Mutating a minibinder against an ACT domain-containing protein

The target was an ACT domain-containing protein from unclassified Chloroflexota.

Target sequence: MRGSDQGGNIMATELTIKVPNRAGQLAAISTALGDAGVNIAALAGSTLGGKGVVHIVVADKDAARARRALKKAKLRLSSDRKLLEVRLADKPGTLARVAKRLGAGRVSVDSAYLTGIGKRSRTIGFGVKDARKAKKALGR

Starting binder: SKVRIERVGGVLFISMESDGELQELLKAAEEIAEELGLKPAEFFSAFKDEDGKSYVSIAPRNASLSQ

Predicted complex (target, then binder):
């Protein structure tokens, strides 16, 4: 049982949406996904200066539906990818150790989100260009 | 890197930006939270913008803060 336990996190997909102008675009994204019944687990980009992208995190099971809803609303999905999920003990220093290993492995990290919370653990979803290299850096 | 501490609603946010790699900024943000005695974050987001600049925002869990 222990070896197959996923730890109570969602498996997550990051959607990247190109926005030429942020005014009203976050509302449009939220409306499109909400109308499709897709829950937004995490969000980045819109509150930090809006350099033409918004990242939306959804459960993997919802990713196809999210892609269709965004396309129907004429929102420009530039990429999607599954996040590399890493479970950490819920204590100080654990994220720093993972970040250090990724850096030592010369892994470029594009994004990171809290994707799950367990009783004594948390799950971080990393957006990386090279998931295989990232897994190697983390001993997987 | 620049560090900003803000309160938005009842939630304390630590925000940082850097021209360096995102994983280094994540490490620095976690170390700052630890130095402040804050529990691991219940919410954060991190990303690189189109110019390659890294941004992190974290909301540490801390029951001792009044908002």
């Amino acid at each position: 049982m222990r070896g197959s336990d996923q730890g109570g996190n969602i498996m997550a997909t990051e959607l990247t949406i190109k926005v030429p102008n942020r005014a009203g675009q976050l509302a449009a994204i939220s409306t499109a996904l909400g109308d499709a019944g897709v829950n937004i687990a995490a969000l980045a980009g819109s509150t930090l200066g809006g350099k033409g992208v918004v990242h939306i995190v959804v459960a993997d099971k919802d990713a196809a539906r999210a892609r269709r809803a965004l396309k129907k609303a004429k929102l420009r999905l530039s990429s999607d990818r599954k996040l590399l999920e890493v479970r950490l003990a819920d204590k100080p220093g654990t994220l720093a150790r993972v970040a250090k290993r990724l850096g030592a492995g010369r892994v470029s990290v594009d994004s990171a989100y809290l994707t799950g919370i367990g009783k004594r653990s948390r799950t971080i979803g990393f957006g990386v260009k090279d998931a295989r290299k990232a897994k190697k850096a983390l001993g997987r | 890197s620049k560090v900003r501490i803000e309160r938005v609603g009842g939630v304390l946010f630590i925000s940082m930006e850097s021209d360096g790699e995102l994983q280094e900024l994540l490490k620095a943000a976690e170390e700052i939270a630890e130095e402040l005695g804050l529990k691991p974050a219940e919410f954060f987001s991190a990303f690189k913008d189109e110019d390659g600049k890294s941004y992190v925002s974290i909301a540490p869990r801390n029951a001792s803060l009044s908002q």

All structures and outcomes here came from computation, and none from experiment.

We began with Q23Y/E30V in the binder's helix. Q23 lay against target A99 and V109 and hydrogen-bonded to the V107 backbone, while E30 touched target L95 and formed a salt bridge with R122. Predicted affinity fell, and we kept the starting design. The variant could not be placed reliably, so any cost from removing those polar contacts remained a guess.

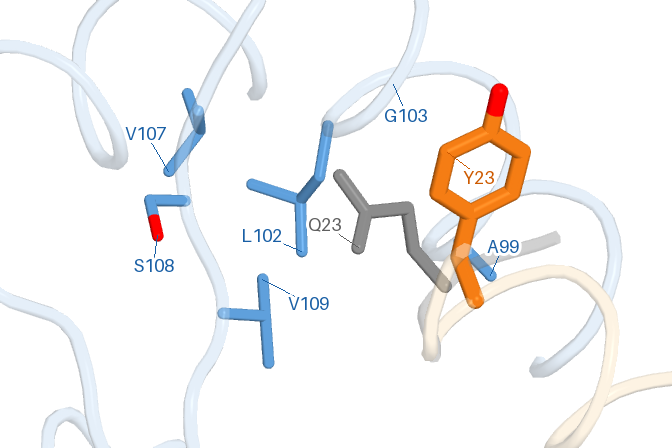
Q23Y near target A99, V107 and V109, with the old side chain gray, the new one orange and target residues blue. Here and below, any dashes link polar atoms that lie close in one sampled model; the description keeps to bonds found in a majority of the models.

Next came Q23E/F44L. Besides Q23, this changed binder F44, a strand residue nestled among target L95, A112, Y113, L114 and I124. The pair left us a stronger predicted binder, which became the working design. E23 touched target A99 and G103, while L44 met I124 and made a backbone hydrogen bond with L114. The smaller leucine may have let the two backbones approach.

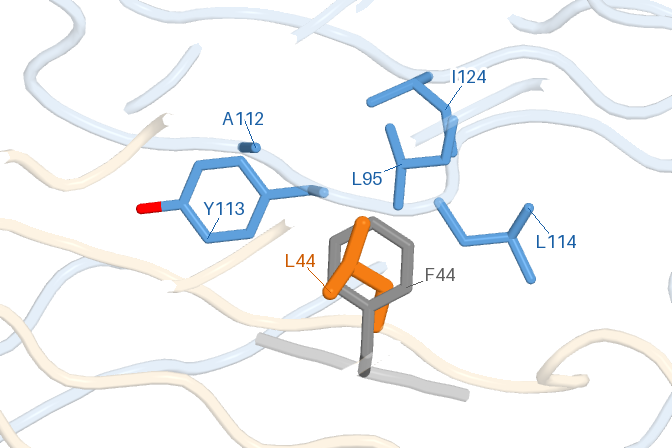
F44L among target L95, Y113, L114 and I124.

Round three tried K48R/S57W. Binder K48 paired its backbone with target D110, and S57 had no lasting contact. As a result of these mutations, predicted affinity rose, and both stayed. Neither position changed partners, though binder L26, E30 and P40 picked up target A112, A96 and R122, respectively. Any benefit was probably indirect.

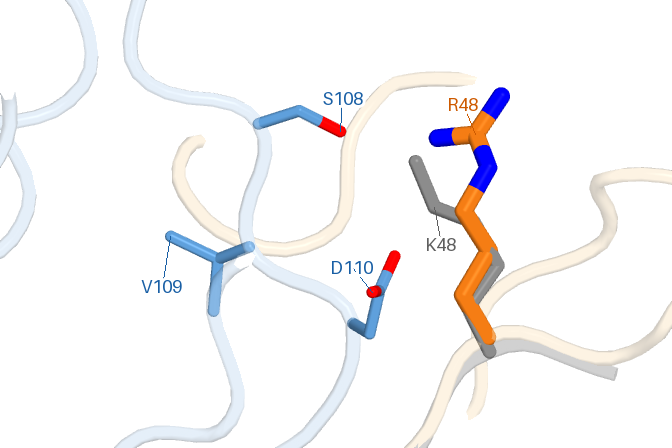
K48R beside target V109 and D110.

Then came K27Q/E30D/F47V. In the binder's helix, K27 touched target A96, and E30 bonded to the L95 and A96 backbone and paired with R122. On the strand, F47 covered target A44, G45, H55 and S111. Introducing the trio increased predicted affinity, and we carried it forward. Q27 added target K100, V47 kept only H55, and D30 bonded to the backbone of G93, L95 and A96. Aspartate suits the exposed amides at the start of a helix, so capping the target's helix was one plausible contribution.

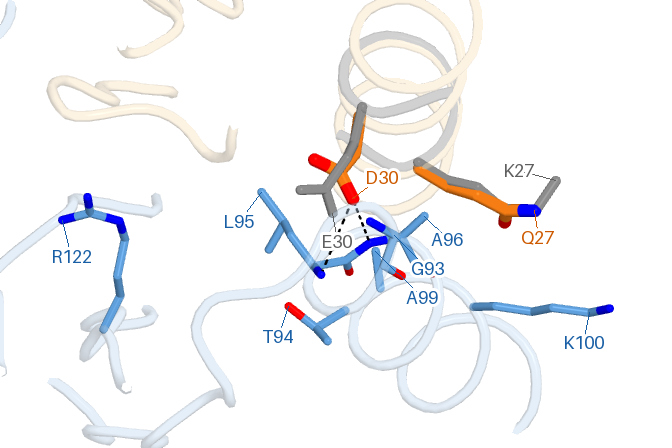
E30D and K27Q by target G93, L95, A96 and K100.

Round five tested L38E/A46V. Binder L38, in a loop, grazed target P92, and A46 paired backbones with target A112. Modelled affinity dropped far below the working design's, and no trustworthy pose emerged. Valine may have crowded the paired strands, or the new charge may have been unwelcome.

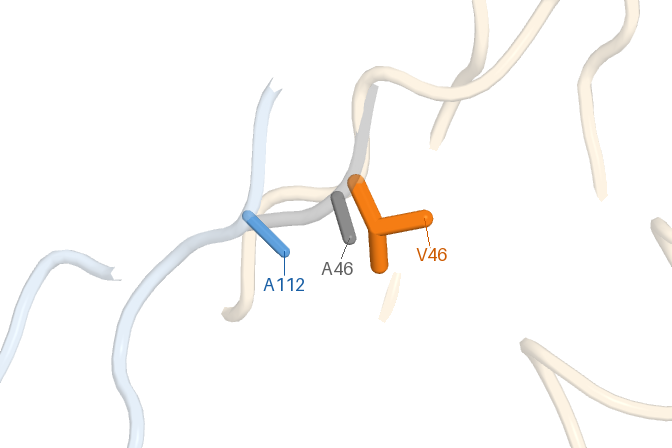
A46V opposite target A112.

D51E/Y55H changed two binder residues that by then had no consistent target contact. This variant gave a predicted gain and became the working design. H55 stayed clear of the target, but the longer E51 reached target L48. Binder D30 also added a bond to the target's T94 backbone and a salt bridge with R122, so either site might have helped.

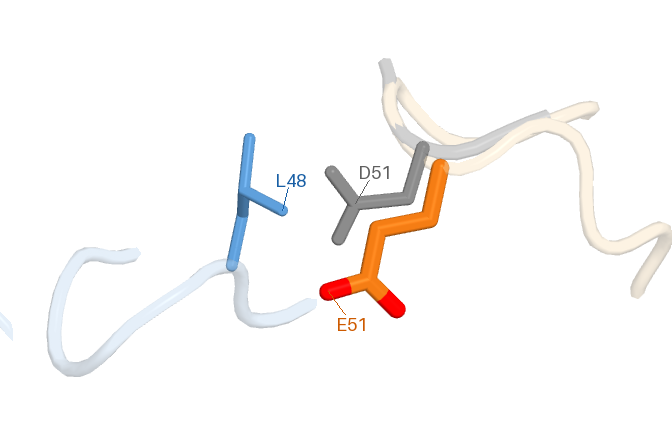
D51E near target L48.

We then tried P40F/R61Y. The binder's loop residue P40 rested on target D90, K91, P92 and R122, and R61 formed a salt bridge with D90. The pair left a weaker predicted binder and was dropped. F40 lay instead against target L95, R122 and I124, and Y61 only brushed R122. The new hydrophobic contacts apparently did not repay the loss of proline's fit and the charge pair.

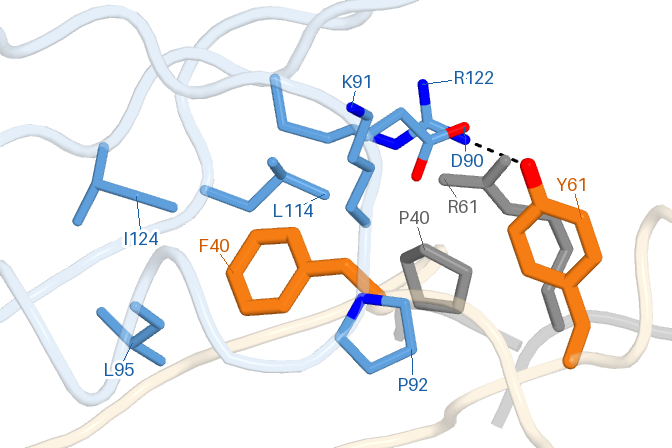
P40F and R61Y near target D90, L95, R122 and I124.

Round eight repeated that pair in I32L/P40F/R61Y, adding a binder helix position with no steady target contact. As a result, predicted affinity fell sharply. F40 sat much as before, while L32 and Y61 held no contact. I32L seemed to deepen the loss, for reasons the contacts did not reveal.

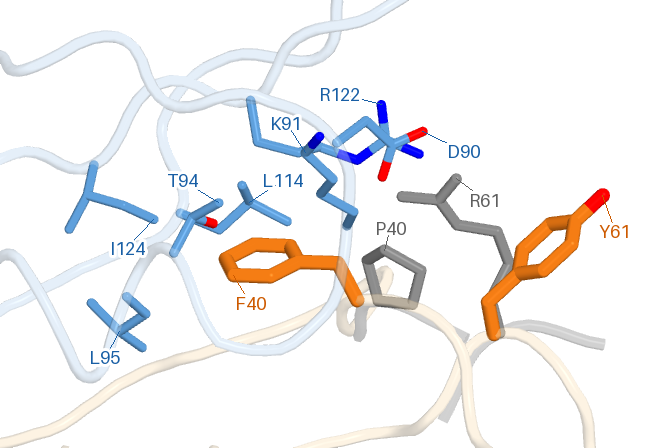
P40F and R61Y near target D90, L114, R122 and I124.

L12V/P40F replaced the same proline along with binder L12, a strand residue off the interface. Introducing these decreased predicted affinity. Neither new residue engaged the target, and binder D30 lost its bond to target T94. All three variants carrying F40 had lost ground, even this one with R61 intact, suggesting that the loop preferred compact, rigid proline.

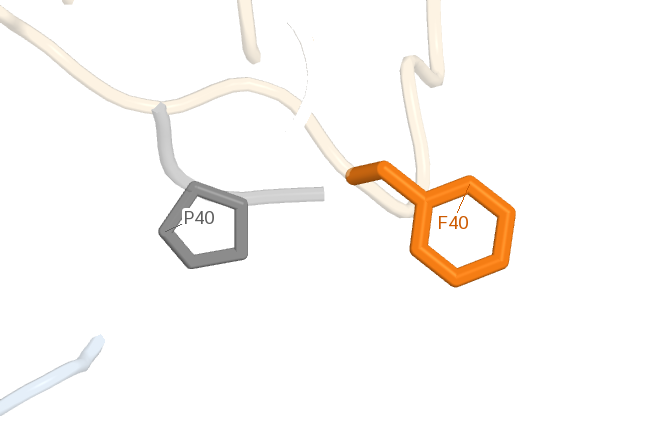
P40F, with the old binder overlaid on the new pose and no target residue near enough to draw.

L44F/V47F restored two original aromatics to the binder's strand. L44 touched target Y113 and bonded to the L114 backbone, and V47 touched target H55. Predicted affinity ended far below the working design's. Yet F44 kept the backbone bond and touched target L95, A112, L114 and I124, while F47 spread over A44, G45, S46 and H55. More contact was not better here, perhaps because the rings strained the fit.

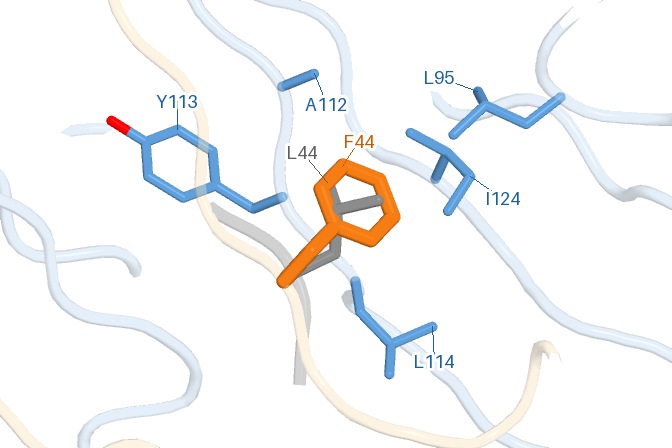
L44F among target L95, A112, L114 and I124.

Next was L22V/A33S/L38F. Binder L22 leaned on target V109 and S111, while A33 and L38 skimmed target P92. The variant showed a large predicted loss. V22 kept only V109, S33 lost contact, and F38 still only skimmed P92. Shortening the leucine may have loosened that end of the binder's helix.

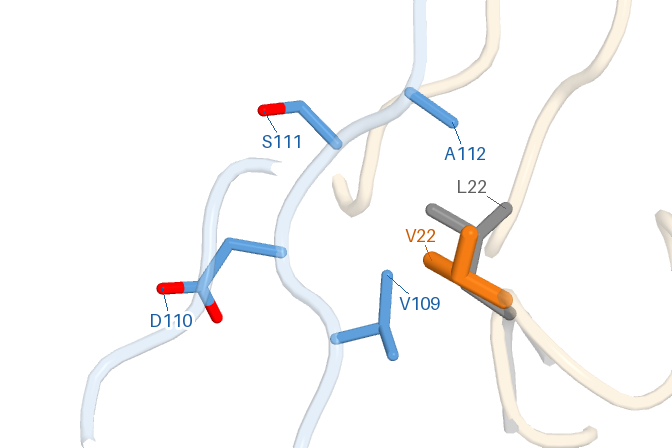
L22V beside target V109 and S111.

Round twelve tried E34Q/A41G/E51Q. Binder E34 touched target P92 and G93 and paired with R97, A41 grazed L114 and R122, and E51 touched L48. These mutations left the binder weaker in prediction. Q34 retained only target P92, Q51 kept L48, and G41 made glancing contacts. The missing salt bridge or a floppier loop could have been responsible.

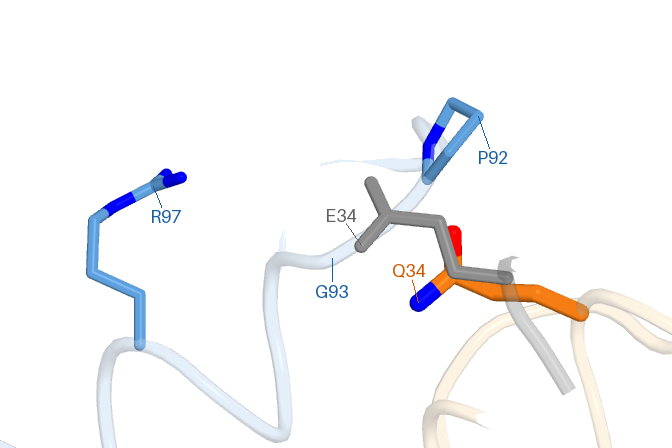
E34Q near target P92, G93 and R97.

Then came Q27R/D30E/R61S. Binder Q27 touched target A96 and K100, D30 bonded to the backbone from G93 through A96 and paired with R122, and R61 paired with D90. With these mutations, much predicted affinity was lost. R27 gave up target K100, possibly through charge repulsion, and S61 lost D90. E30 kept most of aspartate's contacts but missed T94, hinting that length mattered as well as charge.

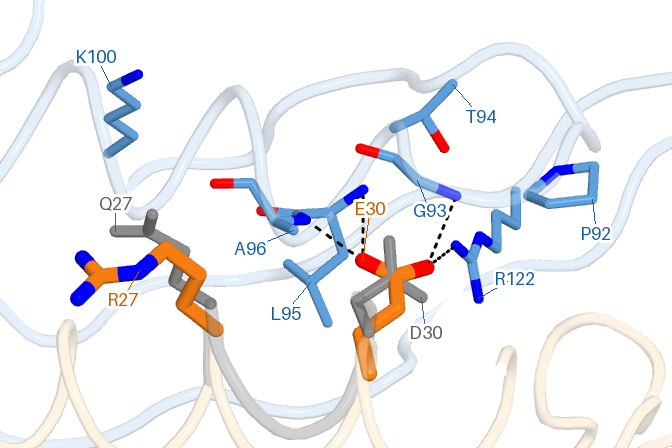
D30E and Q27R by target T94, A96, K100 and R122.

L22T/E42F revisited binder L22, on target V109 and S111, together with strand residue E42, which brushed target L114 and I117. Introducing them greatly decreased predicted affinity. The binder shifted, T22 kept only S111, and F42 found no stable partner. Like valine, threonine was probably too short to span leucine's patch.

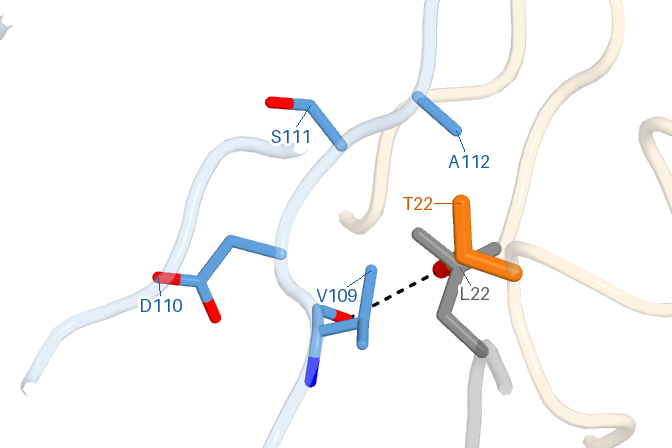
L22T beside target V109 and S111.

S1M/V3T/P60A changed the binder's first residue and two strand positions, none in steady contact with the target. Predicted affinity improved over the working design, and we kept all three. They still made no contact. Binder E23 and Q27 gained target A99, while D30 lost T94 and R122, so the contacts offered no clear explanation.

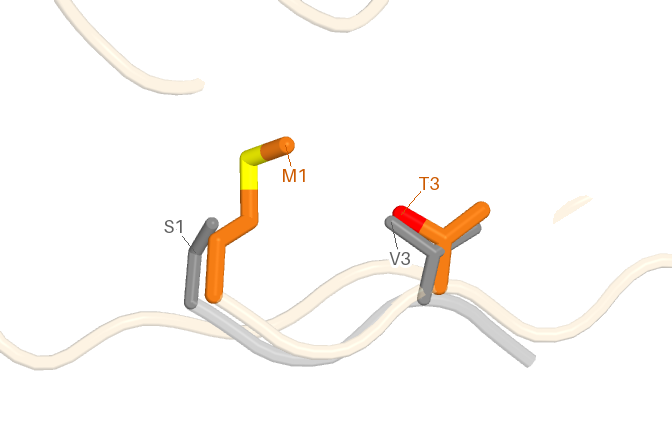
S1M and V3T, with no target residue near enough to draw.

In D30Q/L44Y, binder D30 had been bonding to the target's L95 and A96 backbone, while L44 touched Y113 and paired with L114. The variant gave a large predicted loss. Q30 touched target G93 and A96 without those hydrogen bonds, and Y44 kept its backbone bond but traded Y113 for L95. A lost helix cap and renewed aromatic bulk both fitted earlier rounds, though we could not separate them.

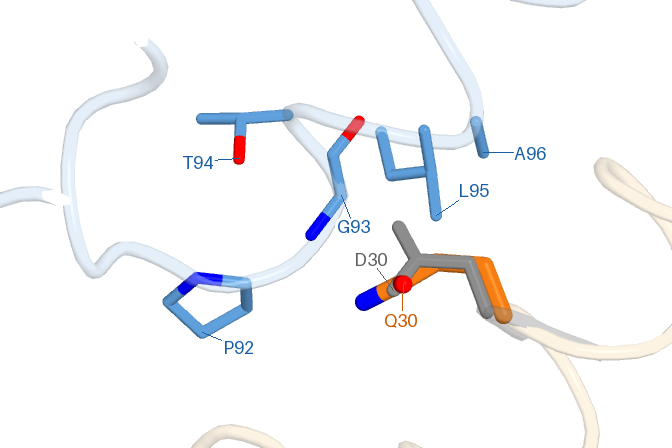
D30Q by target G93, L95 and A96.

The best design was therefore the one from round fifteen, predicted to bind far better than the start, in a confidently modelled pose. It carried S1M/V3T/Q23E/K27Q/E30D/F44L/F47V/K48R/D51E/Y55H/S57W/P60A.

Final binder: MKTRIERVGGVLFISMESDGELEELLQAADEIAEELGLKPAEFLSAVRDEEGKSHVWIAARNASLSQ

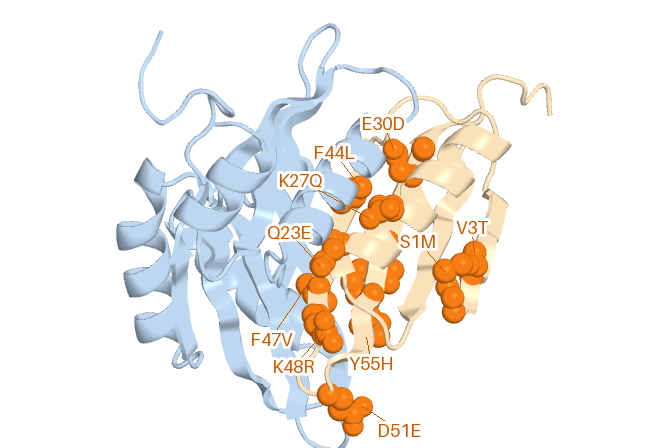
The final complex, with the target pale blue, the binder pale orange and side chains that differ from the start as orange spheres.

So what did this target want? Mutations always came in groups, so each preference is an inference. The predictions favored a binder strand pairing through the backbones of L44, A46 and R48 with target L114, A112 and D110, with modest side chains at 44, 46 and 47. On the binder's helix, they favored leucine at 22 against target V109 and S111, glutamate at 23 and glutamine at 27 near A99, and a short acid at 30 capping L95 and A96. Binder E34 and P40 held the target's loop around D90 and P92, while E50 and E51 reached target K18 and L48. The predictions argued against aromatics at binder 40, 44 and 47, shorter residues at 22, and replacing D30 or R61.